Student: The target is the epsilon subunit from the F1 sector of membrane-bound ATP synthase in Pseudomonadota, possibly just one domain: MQPGSVTVLADTAIRGQDLDEARALEAKRKAEEHIKSSHGDVDYAQASAELAKAIAKLRVIELTKKAM

The starting antibody Fv is: VH: QVQLVQSGAEVKKPGSSVKVSCKASGGTFNNFAIGWVRQAPGQGLEWVGSVIPIFDETNYARKFQGRVTITADKSSNIAYMELTSLRFEDTAVYYCARAFPVGYSPSSGSIHYAMFVWGQGTTVTVSS VL: QSALTQPPSASGSPGQSVTISCTGTYNDVDFWDAISWYQQHAGKVPKLMIFEVSYRPSGVPDRFSGSKSGNTASLTVSGLQAEDEADYYCSSQIGDDGITVFGGGTKLTVL

Folding the sequences together gives this model.
Amino acid sequence: MQPGSVTVLADTAIRGQDLDEARALEAKRKAEEHIKSSHGDVDYAQASAELAKAIAKLRVIELTKKAM
Amino acid sequence: QVQLVQSGAEVKKPGSSVKVSCKASGGTFNNFAIGWVRQAPGQGLEWVGSVIPIFDETNYARKFQGRVTITADKSSNIAYMELTSLRFEDTAVYYCARAFPVGYSPSSGSIHYAMFVWGQGTTVTVSS
Amino acid sequence: QSALTQPPSASGSPGQSVTISCTGTYNDVDFWDAISWYQQHAGKVPKLMIFEVSYRPSGVPDRFSGSKSGNTASLTVSGLQAEDEADYYCSSQIGDDGITVFGGGTKLTVL
């Protein structure tokens, strides 16, 4: 293993976590827009479930950052 | 369509406890918060606390801390609110409500909830 | 003492507009972004009318609108109708711990 290999792996892991967070934030924004444009109870329930899923992912990411 | 059906009216003595149930039907219980709100005769709405099963969280108003326990049984879709050391001032209608997340602020970590579905209410009367 | 202050009563004639205020001392922008309004007819359960300041859930007439400015949120009922006579409560959440607060309520009378 080269001297720089550990740094590259750690850097890659940080970038992977940042990408997961960016995807979850985008899912959150889309769900919030969906909630605000909802016109029926079924549509609204679906949009809120999408938001709850995005929030769950963001909270897991936050907890993982704290444990590091 | 989700509906919330609460247990029946209770008459209790001071110093005793009450446990109110709230059964959800027509959807999954696990994906929502259940809030508890009370209303004393002729008074406004007062938040008691909540359970958020997906995050395994409970939150209680400071006024009730140490006297209230809010739980959820995911397998039966029943939430419970137990209030102990009852006082005359605890006489109220107790509502459960299904709260949906409607917004999230990543900077503060706050989830915004709104209570879309309300149970019919459970009247608790504390009388000697 | 409630973190949110509402006038105890408001009134208007049919067809007019009435605005109910909800004020407080919190300077937290997130608190004011999370304002909801609930309607409660006498002897009935509360009903969500507005969430996130200005959005109506399905089935709420568009004559109900919400807004905010500074540390004040407002519910406006336009084209006032007899069935709008009810108690109205604002609410929001304190911090990231999910503590909900309600205003003291406003009794709206249609004259």

Where is the site?

Tutor: On a helical surface running from L25 to R59. Target residues carry no prefix, while H: and L: mark the heavy and light chains, each numbered sequentially. Every structure and binding effect here is computed, not measured. Each variant is compared with the template, the best design so far. Initially that is the starting Fv, which has no reliably modelled binding position.

Student: What is the expected binding outcome of H:Y104->E?

Tutor: Probably diminished binding. This trades an aromatic ring in CDR-H3 for a negative charge. Neither version docks convincingly, so contacts cannot explain the drop.

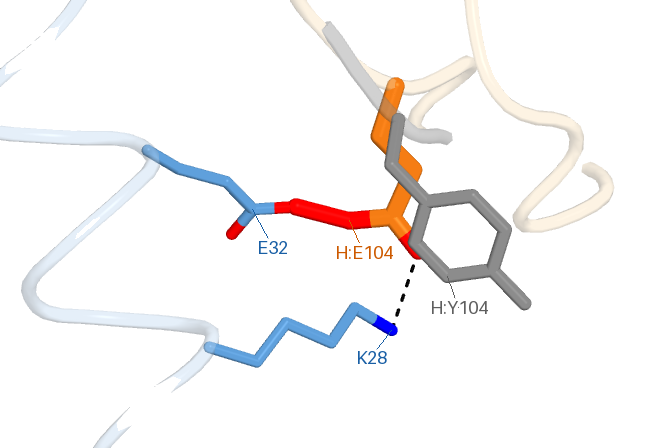
H:Y104->E near target K28 and E32, with the old binder laid onto the new pose, the old side chain gray, the new one orange and target residues blue. Dashes in these pictures mark polar contacts in a single prediction; the description keeps to bonds found in a majority of the models.

Student: Should H:F55->N be considered a downgrade from the template?

Tutor: Yes, a predicted downgrade. A small polar amide replaces a hydrophobic ring in CDR-H2, and the pose stays uncertain.

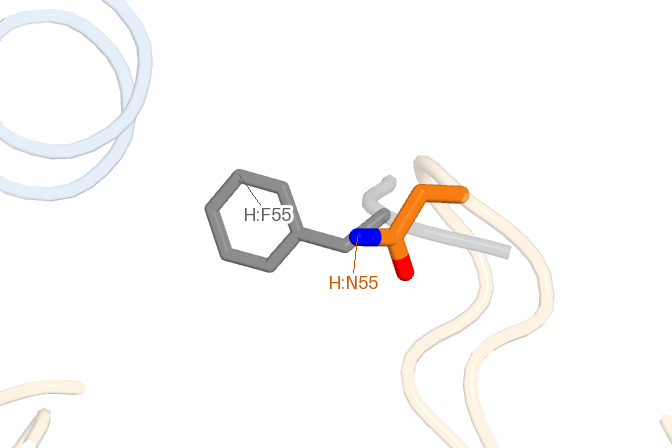
H:F55->N, with the old binder laid onto the new pose and no target residue close enough to draw.

Student: Will H:Y104->L with L:Y55->F let the binder engage more strongly?

Tutor: No, less strongly, the prediction says. CDR-H3 loses a tyrosine ring and CDR-L2 a hydroxyl. There is no dependable pose, and neither mutation can be singled out.

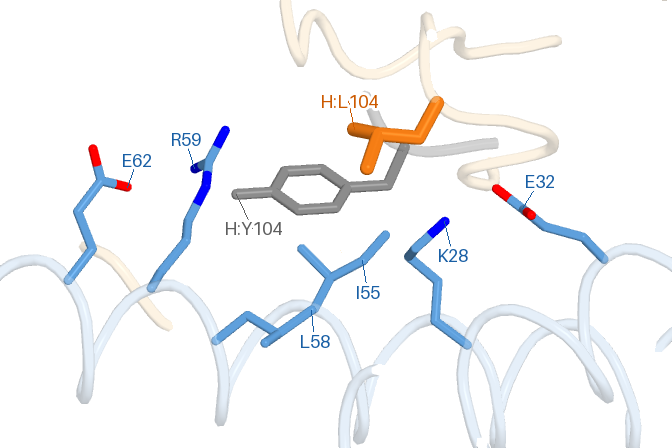
H:Y104->L with target K28, E32, I55, L58, R59 and E62.

Student: Is L:F51->I beneficial, detrimental or neutral?

Tutor: Detrimental, as modelled. This framework position stays hydrophobic but loses its flat ring. With docking unresolved, the cause is unclear.

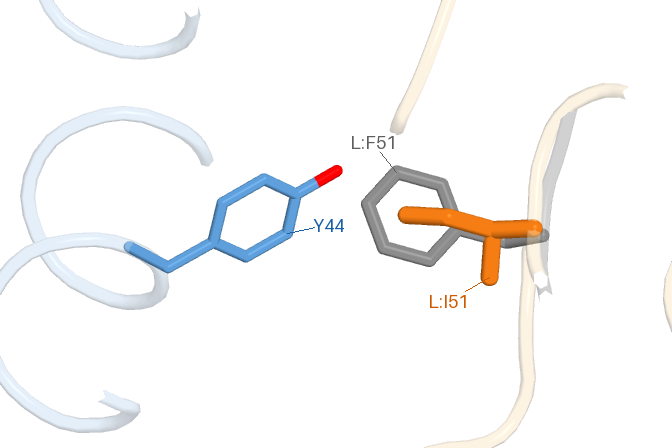
L:F51->I near target Y44, with the old binder laid onto the new pose.

Student: If I introduce H:E57->L and L:Y55->N, does binding go down?

Tutor: Yes, predicted binding drops. CDR-H2 loses a charge and CDR-L2 a ring. The Fv remains unplaced, and either change could be responsible.

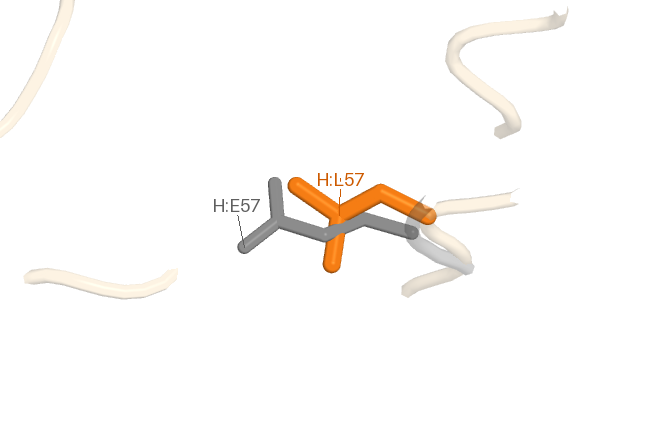
H:E57->L, with the old binder laid onto the new pose and no target residue within drawing range.

Student: Tell me what H:I111->L does to affinity.

Tutor: It lowers predicted affinity. This CDR-H3 mutation only moves a side-chain branch, and there are no trustworthy contacts to interpret.

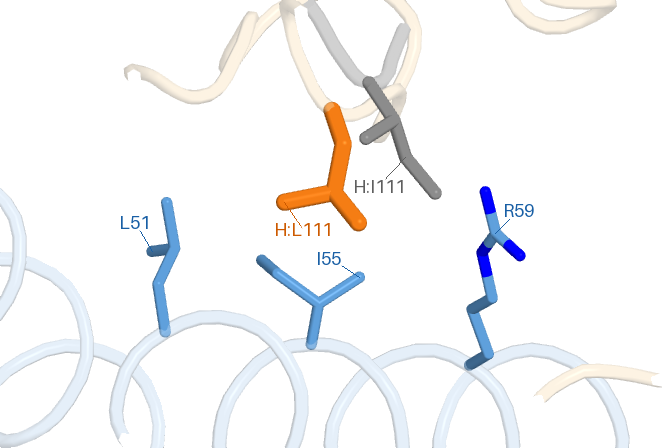
H:I111->L with target L51, I55 and R59.

Student: What outcome is expected for L:F51->H?

Tutor: Probably weaker binding, again without a settled pose. A smaller, polar ring also falls short of phenylalanine here.

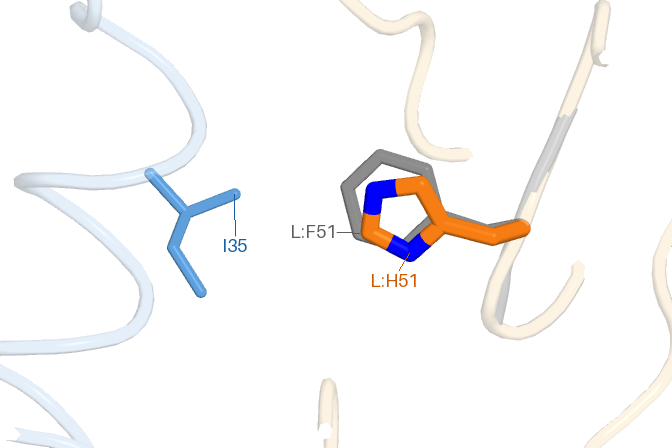
L:F51->H near target I35, with the old binder laid onto the new pose.

Student: Is H:F100->N with L:G95->S a downgrade?

Tutor: No, a large predicted upgrade, and this variant becomes the template. The Fv now adopts a well-defined pose. In CDR-H3, H:N100 rests against S48 and hydrogen-bonds to it, which a phenylalanine side chain cannot do. L:S95, in CDR-L3, makes no consistent contact. Since they arrive together, this variant cannot divide the credit.

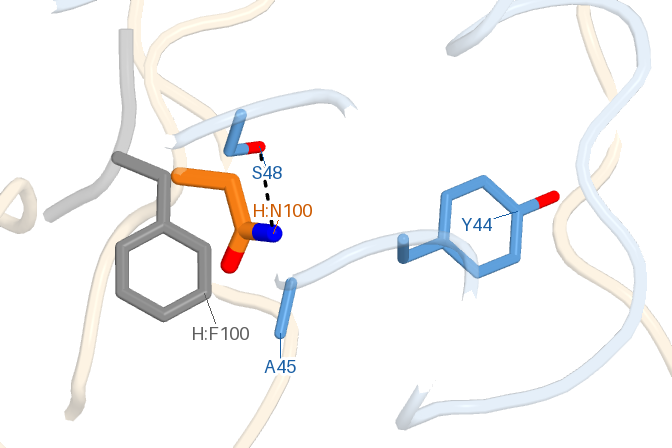
H:F100->N with target Y44, A45 and S48.

Student: Will H:N100->F make it engage more strongly?

Tutor: No, far less strongly in the prediction. The contacts with S48 vanish along with the defined pose. L:S95 is still present, so it is not enough alone, and the asparagine matters. A compact polar group seems to suit this spot better than a bulky ring.

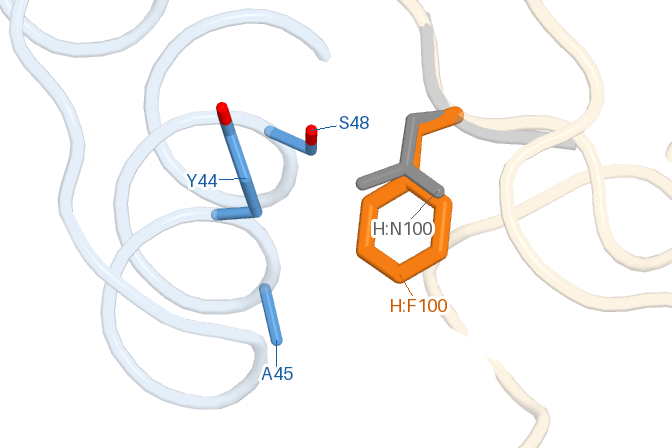
H:N100->F with target Y44, A45 and S48.

Student: Which label fits L:P57->S?

Tutor: Neutral, as computed, so the template keeps proline. Either residue at this CDR-L2 position only grazes Y44, which suggests there is little to gain or lose.

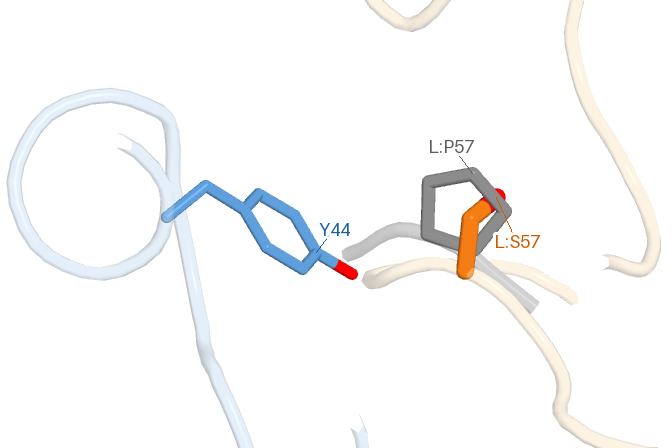
L:P57->S with target Y44.

Student: If I introduce H:F116->L, does binding go down?

Tutor: Yes, predicted binding falls sharply. H:F116, in CDR-H3, lies against Y44, whereas the leucine variant no longer docks reliably. The broad ring may support both that tyrosine and the base of its own loop.

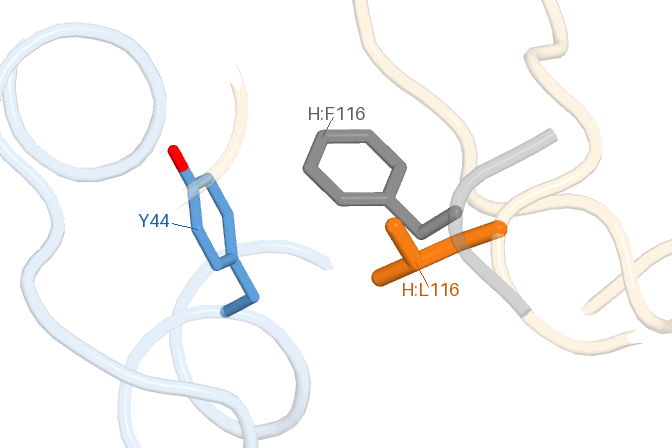
H:F116->L with target Y44.

Student: What does H:F32->R do to affinity?

Tutor: It greatly lowers predicted affinity. H:F32, in CDR-H1, covers A45 and S48, and with arginine the pose becomes uncertain. Those small, uncharged residues probably offer little compensation for burying a positive charge.

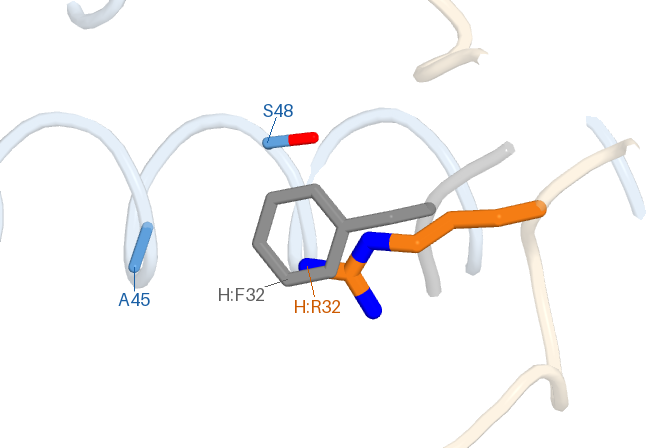
H:F32->R with target A45 and S48.

Student: What outcome is expected for H:P101->L?

Tutor: Probably improved binding, making this the new template. In CDR-H3, proline sits against S48 and L51. Leucine instead meets A52 and hydrogen-bonds to S48 through the backbone. Elsewhere, H:F55 reaches A52 and H:Y104 gains a hydrogen bond to E62, while H:N100 loses its bond to S48. Removing proline frees a backbone NH and relaxes the loop, which may allow a better fit.

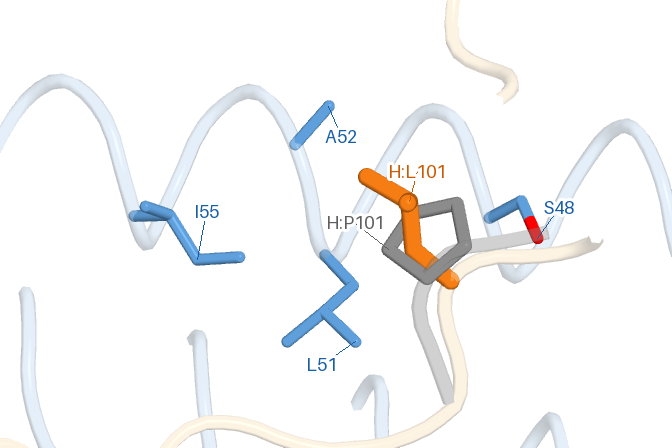
H:P101->L with target S48, L51, A52 and I55.

Student: Should L:I35->F count as a downgrade?

Tutor: No, a predicted upgrade, and it joins the template. Neither residue at this CDR-L1 position holds a contact with the target, but the heavy-chain contacts shift. H:R98 gains a salt bridge with D41. H:N31 leaves A49 and A52 and forms a backbone hydrogen bond with Y44, while H:F32 moves from A45 to Y44. The larger ring may act indirectly, by adjusting how the loops sit.

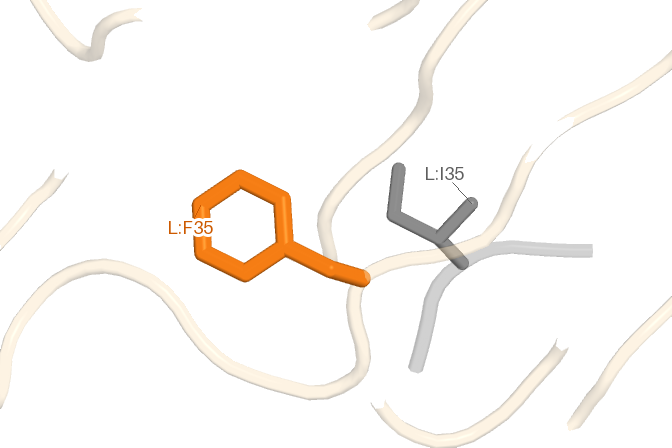
L:I35->F, with no target residue near enough to draw.

Student: Will H:V102->Y with L:F51->D strengthen engagement?

Tutor: No, it is predicted to weaken it. In CDR-H3, tyrosine touches target I35 just as valine does. L:D51, however, gives up the phenylalanine's packing against K36, and L:E52 loses that contact too. Lysine's long hydrocarbon stem may favor a ring over a short acid, though the bulkier tyrosine could also be responsible.

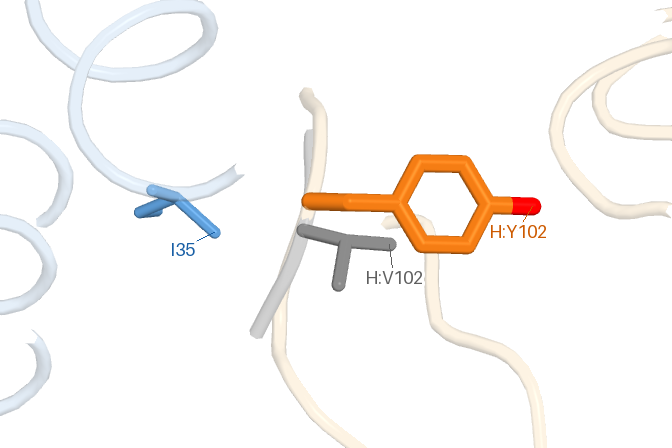
H:V102->Y with target I35.

Student: Is H:P53->T beneficial, detrimental or neutral?

Tutor: Detrimental, by prediction. Neither residue at this CDR-H2 position keeps hold of the target, yet H:F55 loses A52 and H:F32 loses Y44. H:N31 returns to A49 and A52, and its backbone hydrogen bond switches from Y44 to S48. Proline's rigidity plausibly keeps the nearby loops in place.

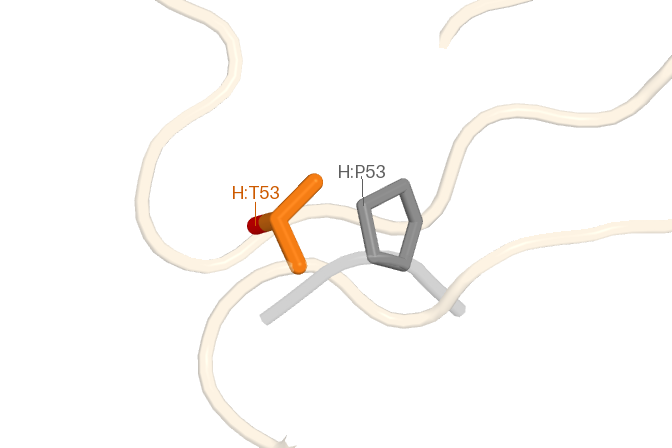
H:P53->T, with no target residue close enough to show.

Student: Which design is best overall?

Tutor: The one carrying H:F100->N, L:G95->S, H:P101->L and L:I35->F. It has a confidently modelled interface and is predicted to bind far better than the start: VH: QVQLVQSGAEVKKPGSSVKVSCKASGGTFNNFAIGWVRQAPGQGLEWVGSVIPIFDETNYARKFQGRVTITADKSSNIAYMELTSLRFEDTAVYYCARANLVGYSPSSGSIHYAMFVWGQGTTVTVSS VL: QSALTQPPSASGSPGQSVTISCTGTYNDVDFWDAFSWYQQHAGKVPKLMIFEVSYRPSGVPDRFSGSKSGNTASLTVSGLQAEDEADYYCSSQISDDGITVFGGGTKLTVL

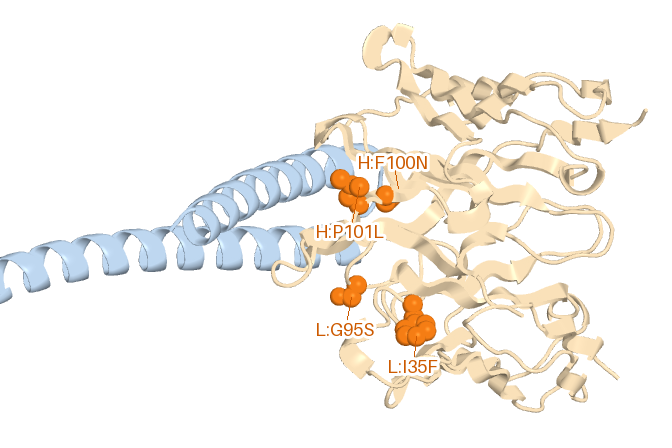
The whole final complex, with the target pale blue, the binder pale orange and side chains that differ from the start as orange spheres.

Student: So what does this target want from a binder?

Tutor: The predictions favor small polar groups and aromatic packing around Y44 and S48. H:F32 and a compact H:N100 lie against Y44, H:N31 and H:L101 make backbone hydrogen bonds with it, and H:N31 also bonds to S48.

They also favor hydrophobic cover along the helices: H:F55 on A52 and I55, H:V102 on I35, H:P106 on L25 and K28, and H:I111 on I55 and R59. H:Y104 spans K28, I55, L58 and R59, and makes backbone hydrogen bonds with K28 and E32. L:F51, L:E52 and L:Y55 gather around K36. Opposite charges pair H:R98 with D41 and H:E57 with R59, which also has a backbone hydrogen bond with H:G109. Several of these roles rest on the modelled pose alone.

Indirect support appears to matter too, favoring L:F35 and H:P53, whereas L:P57 tolerates serine. The predictions argue most strongly against phenylalanine at H:100, arginine at H:32 and leucine at H:116, and also against proline at H:101 or replacing the rings of H:Y104, H:F55 and L:F51.